Q: The target is an antibiotic biosynthesis monooxygenase from Actinomycetota.

Target sequence: MFAVARFTTASISPWSEDELRRHARRALELLAGRPGYLSGRFGVATDQDFDRAGGSIPNSVYALLTEWENVGSYRRALSGFEIKMEVVPLLSRALDEPGGFEEIALTAESD

Starting minibinder: GDEEIRQRLKREEAFLARVLRKGSVTDADLARAFAGADFIPANREAWTRLAATDPEVHAHFDRWFAAFLRVVALYKKQQRERRRQ

A model of the two together, with the target as the first chain:
Amino acid sequence: MFAVARFTTASISPWSEDELRRHARRALELLAGRPGYLSGRFGVATDQDFDRAGGSIPNSVYALLTEWENVGSYRRALSGFEIKMEVVPLLSRALDEPGGFEEIALTAESD
Amino acid sequence: GDEEIRQRLKREEAFLARVLRKGSVTDADLARAFAGADFIPANREAWTRLAATDPEVHAHFDRWFAAFLRVVALYKKQQRERRRQ
């Protein structure tokens, strides 16, 4: 299973983008210590205009992706005291959309 | 100190309970809820020590946390309903 949380400049207000990055780093560090954690990554959408002068992109989109052995391990990780304190407030700033996904196996050799 | 942290948690829990009783979440209510949520990791060492040594503090934290999630969920539900108008 994997979980995805997406953020915009508006959804993280009043945090700066630098603050978002620091919270995402801390979140991945804490989650990596939990049973059933497989991997994690944090990124920015590639379809953003990064060439704009002034450096301001009001609708920058970020994603935090984590992978877990199963939904149970993910839910148990979110119940941890330290995770509730430092990670869940970050996740609560995410866009209102489905965040948890069960993996569907796709066959690479289907021809 | 520890007593200030305990009192802040009580005030934030009480605030969230009032918002839930009201049945609606304003932008200001949400901002206040997140400010409370940010206060907790700002005092990480004290919270970790208190929660480990005082079961009552851990219980208060769990109640606050549940209320916080309910307020955020209610706000998101309100936003979905506005998009239908």

All structures and binding outcomes here are computed, not measured.

Is predicted binding better after R44F+K76M, or not?

A: No, it's far worse. In the starting template, binder Arg44 lies against target Met85 and forms a salt bridge with Glu86, while binder Lys76 touches target Asp96. The variant has no reliable bound structure. Removing positive charges beside acidic residues may be the cause, but neither substitution can be singled out.

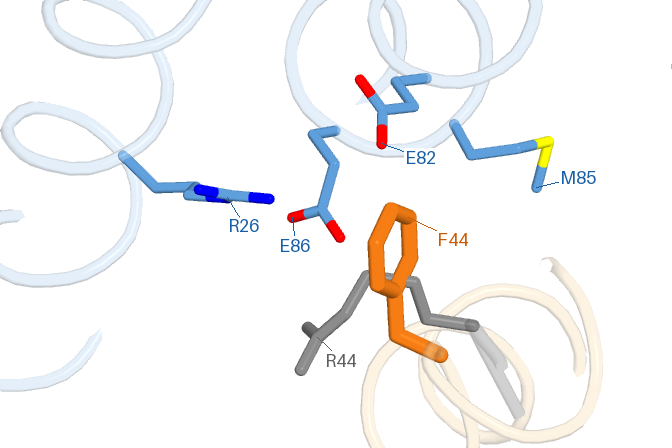
R44F near target Arg26, Met85 and Glu86, with the old side chain gray, the new one orange and target residues blue. In every panel, a dashed line is a polar contact in that particular model; a bond that most other predictions lack is treated as absent in the text.

Q: What happens to binding in the D38V+V72S variant?

A: It likely drops sharply. Binder Asp38 normally hydrogen-bonds to target Trp15 and pairs with Arg93, and binder Val72 rests on target Ser92. Valine can make neither of the aspartate's polar interactions, which may matter, though the variant's placement is too uncertain to tell.

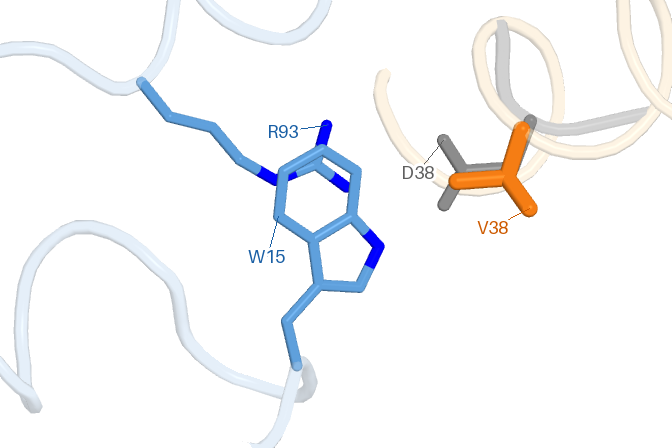
D38V, overlaid on the template's pose, beside target Trp15 and Arg93.

Q: Is F65P+F68H good or bad news for binding?

A: Neither, by prediction, so the template stays. Binder Pro65 keeps the phenylalanine's contact with target Lys84 but loses Val88. Binder His68 trades packing on target Pro89 and Ser92 for a hydrogen bond to Ser92. Proline usually strains a helix, but binder Trp64 now reaches target Val88 and Pro89, perhaps compensating.

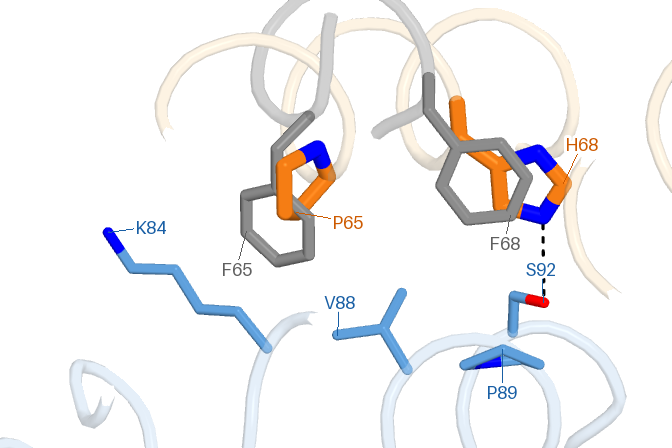
F65P+F68H with target Lys84, Val88, Pro89 and Ser92.

Q: Following F34S+F65L, how does the binder compare with the template?

A: It is predicted to bind far worse, with no dependable docking position. In the template, binder Phe34 covers target Ser92 and Arg93, and binder Phe65 covers target Lys84 and Val88. Losing both rings plausibly removes too much packing surface.

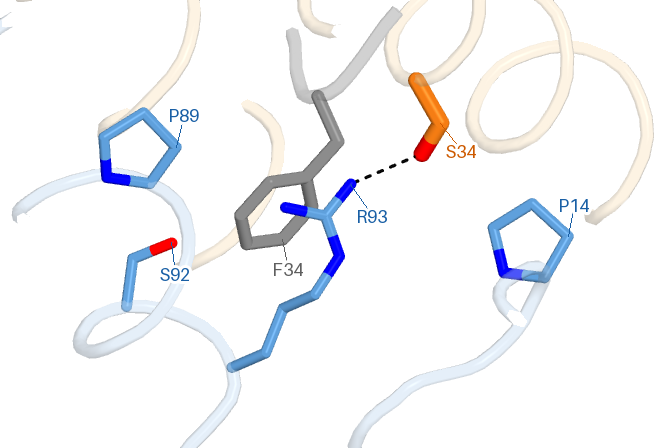
F34S near target Pro89, Ser92 and Arg93.

Q: What is the predicted binding consequence of D38E+F65S?

A: Decline. Binder Glu38 preserves the aspartate's interactions with target Trp15 and Arg93. Binder Ser65 keeps target Lys84 but loses Val88, which binder Leu69 picks up. Binder Trp47 gains target Met85, while binder Arg80 stops packing against target Asp96. These mixed shifts don't clearly explain the result.

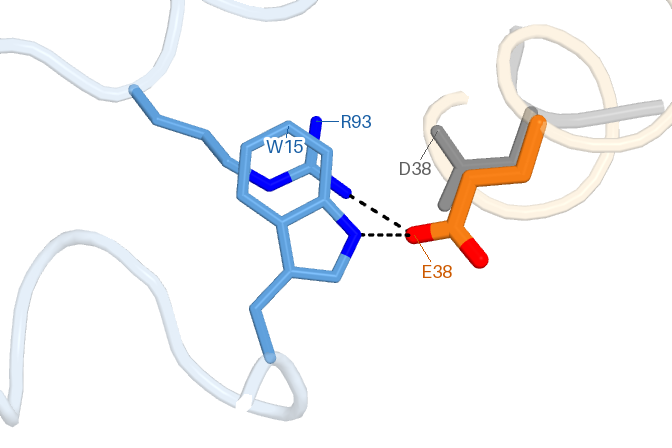
D38E beside target Trp15 and Arg93.

Q: Is binding expected to be better after A51W+F68Q, or not?

A: No, much worse. Binder Trp51 touches target Phe81, as alanine does, but binder Gln68 loses the ring's hold on target Pro89 and Ser92. Binder His58 also leaves target Phe81, and binder Asp62 loses its salt bridge to target Lys84. Crowding by tryptophan, the missing ring, or both could be responsible.

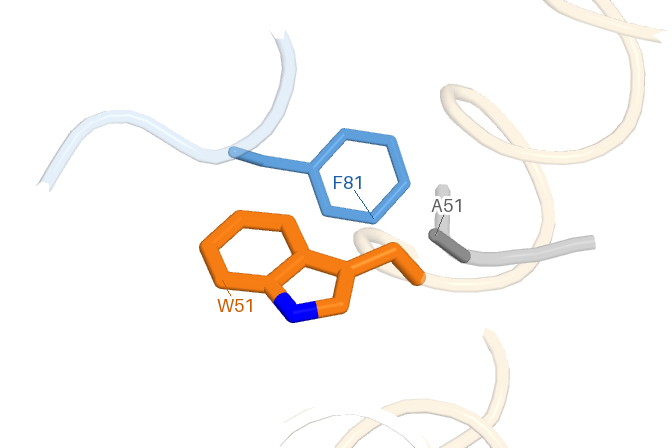
A51W beside target Phe81.

Q: What happens to binding with A37F+F68V?

A: It likely falls a long way. Binder Phe37 extends alanine's contact with target Pro89 to Ser92, but binder Val68 holds neither. Binder Pro41 and Arg44 also slip off target Met85. A ring at position 37 apparently cannot stand in for Phe68.

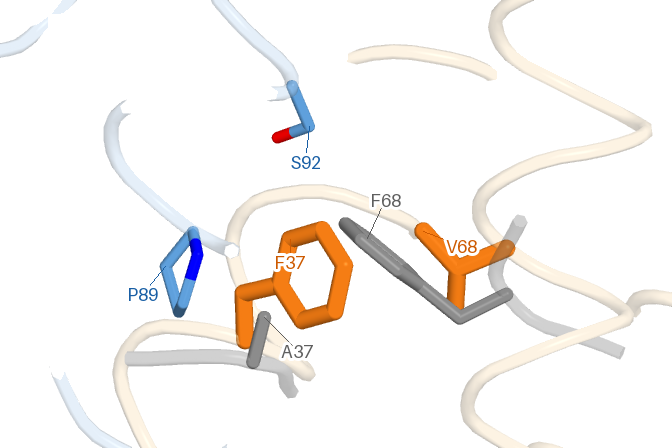
A37F+F68V with target Pro89 and Ser92.

Q: Is A51Q+F68H good or bad news for binding?

A: Bad news, in the prediction. Binder Gln51 still meets target Phe81, binder His68 again swaps packing for a hydrogen bond to target Ser92, and binder Pro41 loses target Met85. Since His68 is tolerated alongside Pro65, the difference may lie in Gln51 or in the lack of help from binder Trp64.

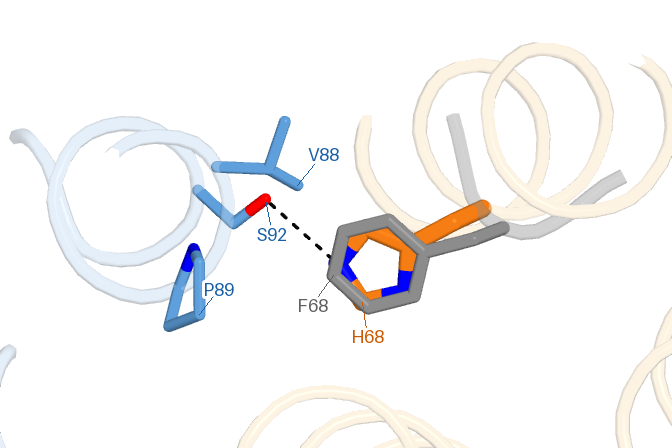
F68H near target Val88, Pro89 and Ser92.

Q: Following P41D+H58F, how does the binder compare with the template?

A: Its computed binding is far weaker, and no trustworthy complex emerges. In the template, binder Pro41 sits against target Met85 and Glu86, and binder His58 against target Phe81. An aspartate could repel Glu86, though H58F may contribute too.

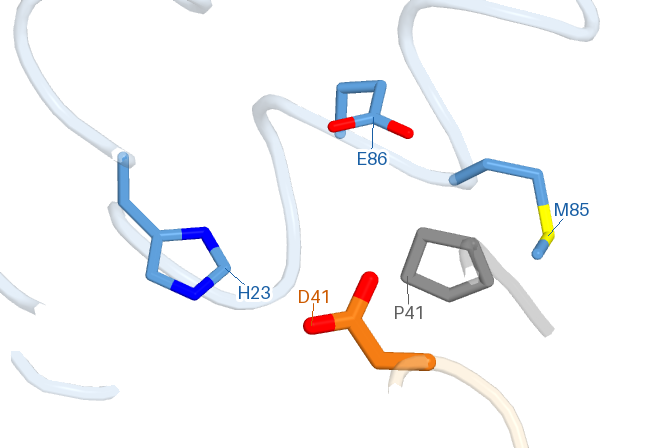
P41D near target His23, Met85 and Glu86.

Q: Give a verdict on the predicted effect of F34Q+K76Y on binding.

A: Decline. Binder Gln34 stays against target Arg93 and hydrogen-bonds to Ser92 instead of packing on it. Binder Tyr76 still touches target Asp96 and adds a hydrogen bond to the Ala94 backbone. Elsewhere, some packing on target Met85 and Asp96 disappears. The new hydrogen bonds seemingly don't repay the losses.

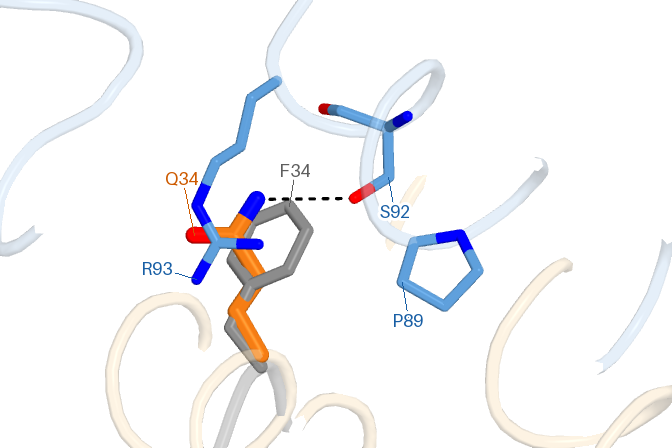
F34Q with target Pro89, Ser92 and Arg93.

Q: Is predicted binding better after W47I+F65Q, or not?

A: Better, yes, and this becomes the template. On the binder's second helix, Trp47 only grazes target Phe81 and Met85, whereas Ile47 settles against Met85, although binder Pro41 loses that contact. On the third helix, Gln65 keeps target Lys84 and leaves Val88 to binder Leu69. A compact hydrophobe may suit the methionine, and a polar group the lysine, but their contributions aren't separable.

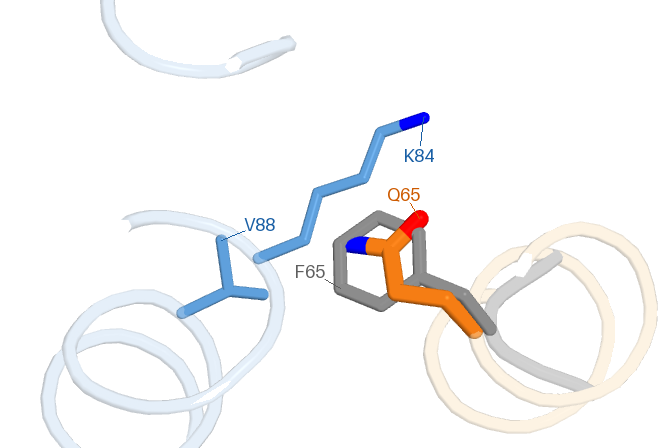
F65Q beside target Lys84 and Val88.

Q: What happens to binding in the R44K+L69V variant?

A: It likely goes up, and both substitutions carry forward. Binder Lys44 remains near target Met85 and the like-charged Arg26, and makes a salt bridge to Glu86 that Arg44 lacks in this template. Binder Val69 only brushes target Val88, and binder Asp38 loses target Trp15. However, binder Pro41, Thr48 and Lys76 gain target Met85, Phe81 and the Ser92 backbone, respectively, suggesting a broader resettling.

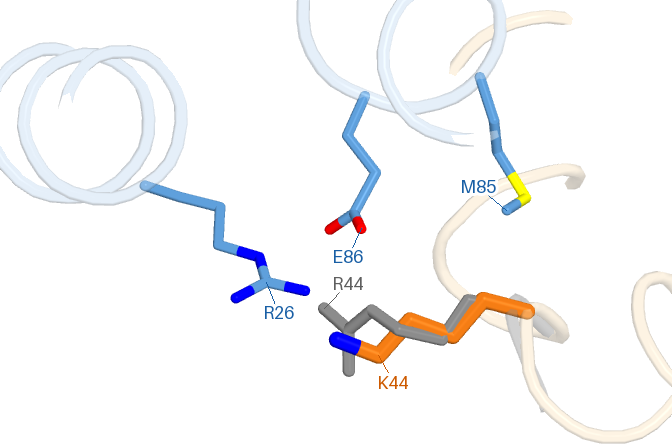
R44K with target Arg26, Met85 and Glu86.

Q: Is T26S+K44R good or bad news for binding?

A: Neither, as modelled, so the template stands. Binder position 26, in a loop, makes no lasting target contact either way. Binder Arg44 loses the bridge to target Glu86, while binder Asp38 regains its hydrogen bond to target Trp15, possibly an even trade.

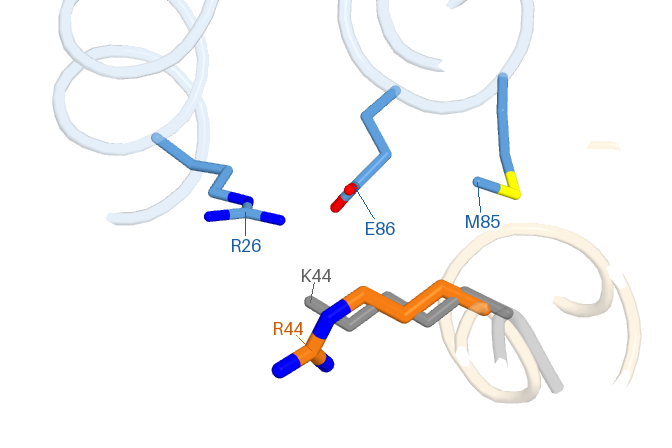
K44R with target Arg26, Met85 and Glu86.

Q: Following V72Q+K76R, how does the binder compare with the template?

A: It is expected to bind far worse. Binder Gln72 adds hydrogen bonding to target Ser92, and binder Arg76 keeps lysine's contacts while adding a salt bridge to target Asp96. But binder Pro41, Thr48 and Phe68 come away from target Met85, Phe81 and Pro89, respectively. The larger side chains may gain polar contacts at the expense of hydrophobic fit.

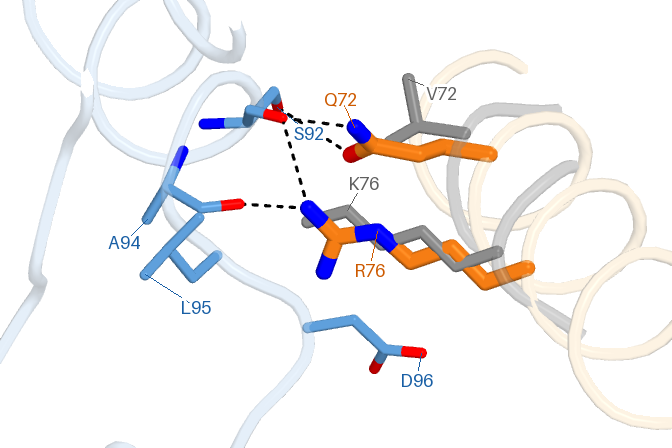
V72Q+K76R near target Ser92, Ala94 and Asp96.

Q: What does P41V+K44R do to predicted binding?

A: Improvement. This becomes the template. Binder Val41 only skims target His23, Met85 and Glu86, where proline presses on Met85. Binder Arg44 holds the bridge to target Glu86 and packs there instead of on Met85. Binder Asp38 regains target Trp15 and binder Ile47 meets target Met85, though binder Asp62 loses its bridge to target Lys84. As K44R brings no gain with T26S, Val41 probably matters, perhaps by accommodating the arginine.

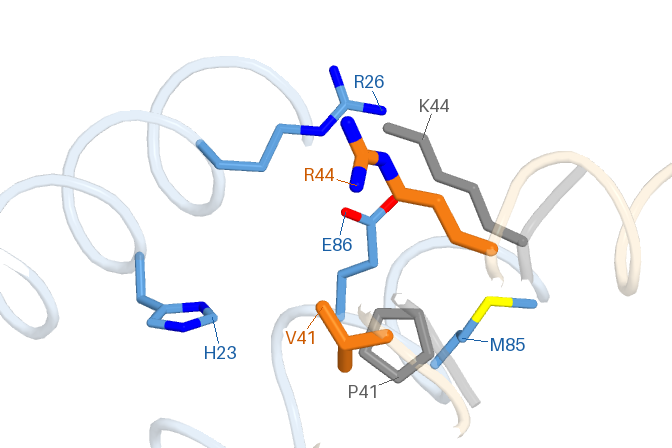
P41V+K44R with target His23, Arg26, Met85 and Glu86.

Q: Is predicted binding better after F34Y+F61V, or not?

A: No, it's worse. Binder Tyr34 keeps target Arg93 but replaces packing on Ser92 with a hydrogen bond to its backbone. Binder Val61 retains target Phe81 and Met85 but loses Lys84, which pairs with binder Asp62 again. Binder Thr48 leaves target Phe81. Thinner packing is a plausible cause.

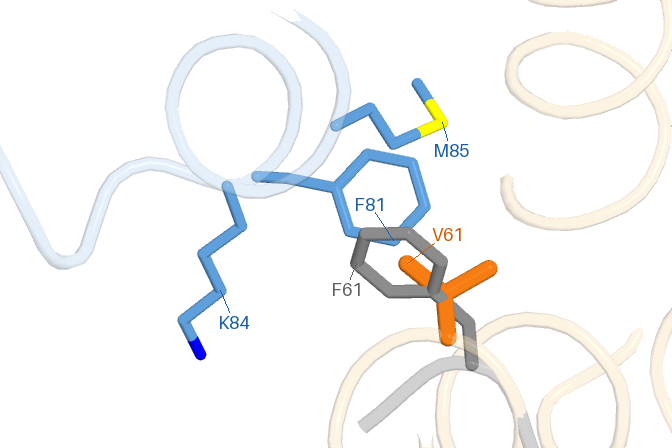
F61V beside target Phe81, Lys84 and Met85.

Q: Which design is best overall?

A: The one carrying P41V+W47I+F65Q+L69V, with position 44 back to arginine. It is predicted to bind far better than the start, with a confidently modelled interface.

Its sequence: GDEEIRQRLKREEAFLARVLRKGSVTDADLARAFAGADFIVANREAITRLAATDPEVHAHFDRWQAAFVRVVALYKKQQRERRRQ

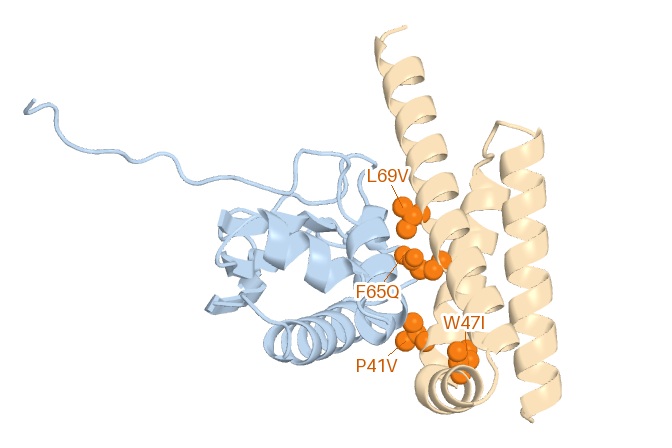
The final complex, with the target pale blue, the binder pale orange and side chains that differ from the start as orange spheres.

Q: What does this target want from a binder?

A: The predictions favor close, largely hydrophobic packing along its helical surface. Binder Ile40, Ile47, Thr48, Ala51, His58 and Phe61 cover target Phe81 and Met85, while binder Phe34, Ala37, Phe68 and Val72 cover the patch around target Pro89 and Ser92. Binder position 65, beside target Lys84, needs no ring and accepts glutamine, and valine serves at positions 41 and 69.

They also favor complementary charges: binder Asp38 for target Arg93, arginine or lysine at binder position 44 for target Glu86, and binder Lys76, Arg80 and Arg83 around target Asp96.

Paired substitutions leave individual effects uncertain, but the predictions argue against stripping those charges, placing an acid at binder position 41, shrinking binder Phe34, Phe61 or Phe68 without compensation, or adding hydrogen bonds at the cost of packing.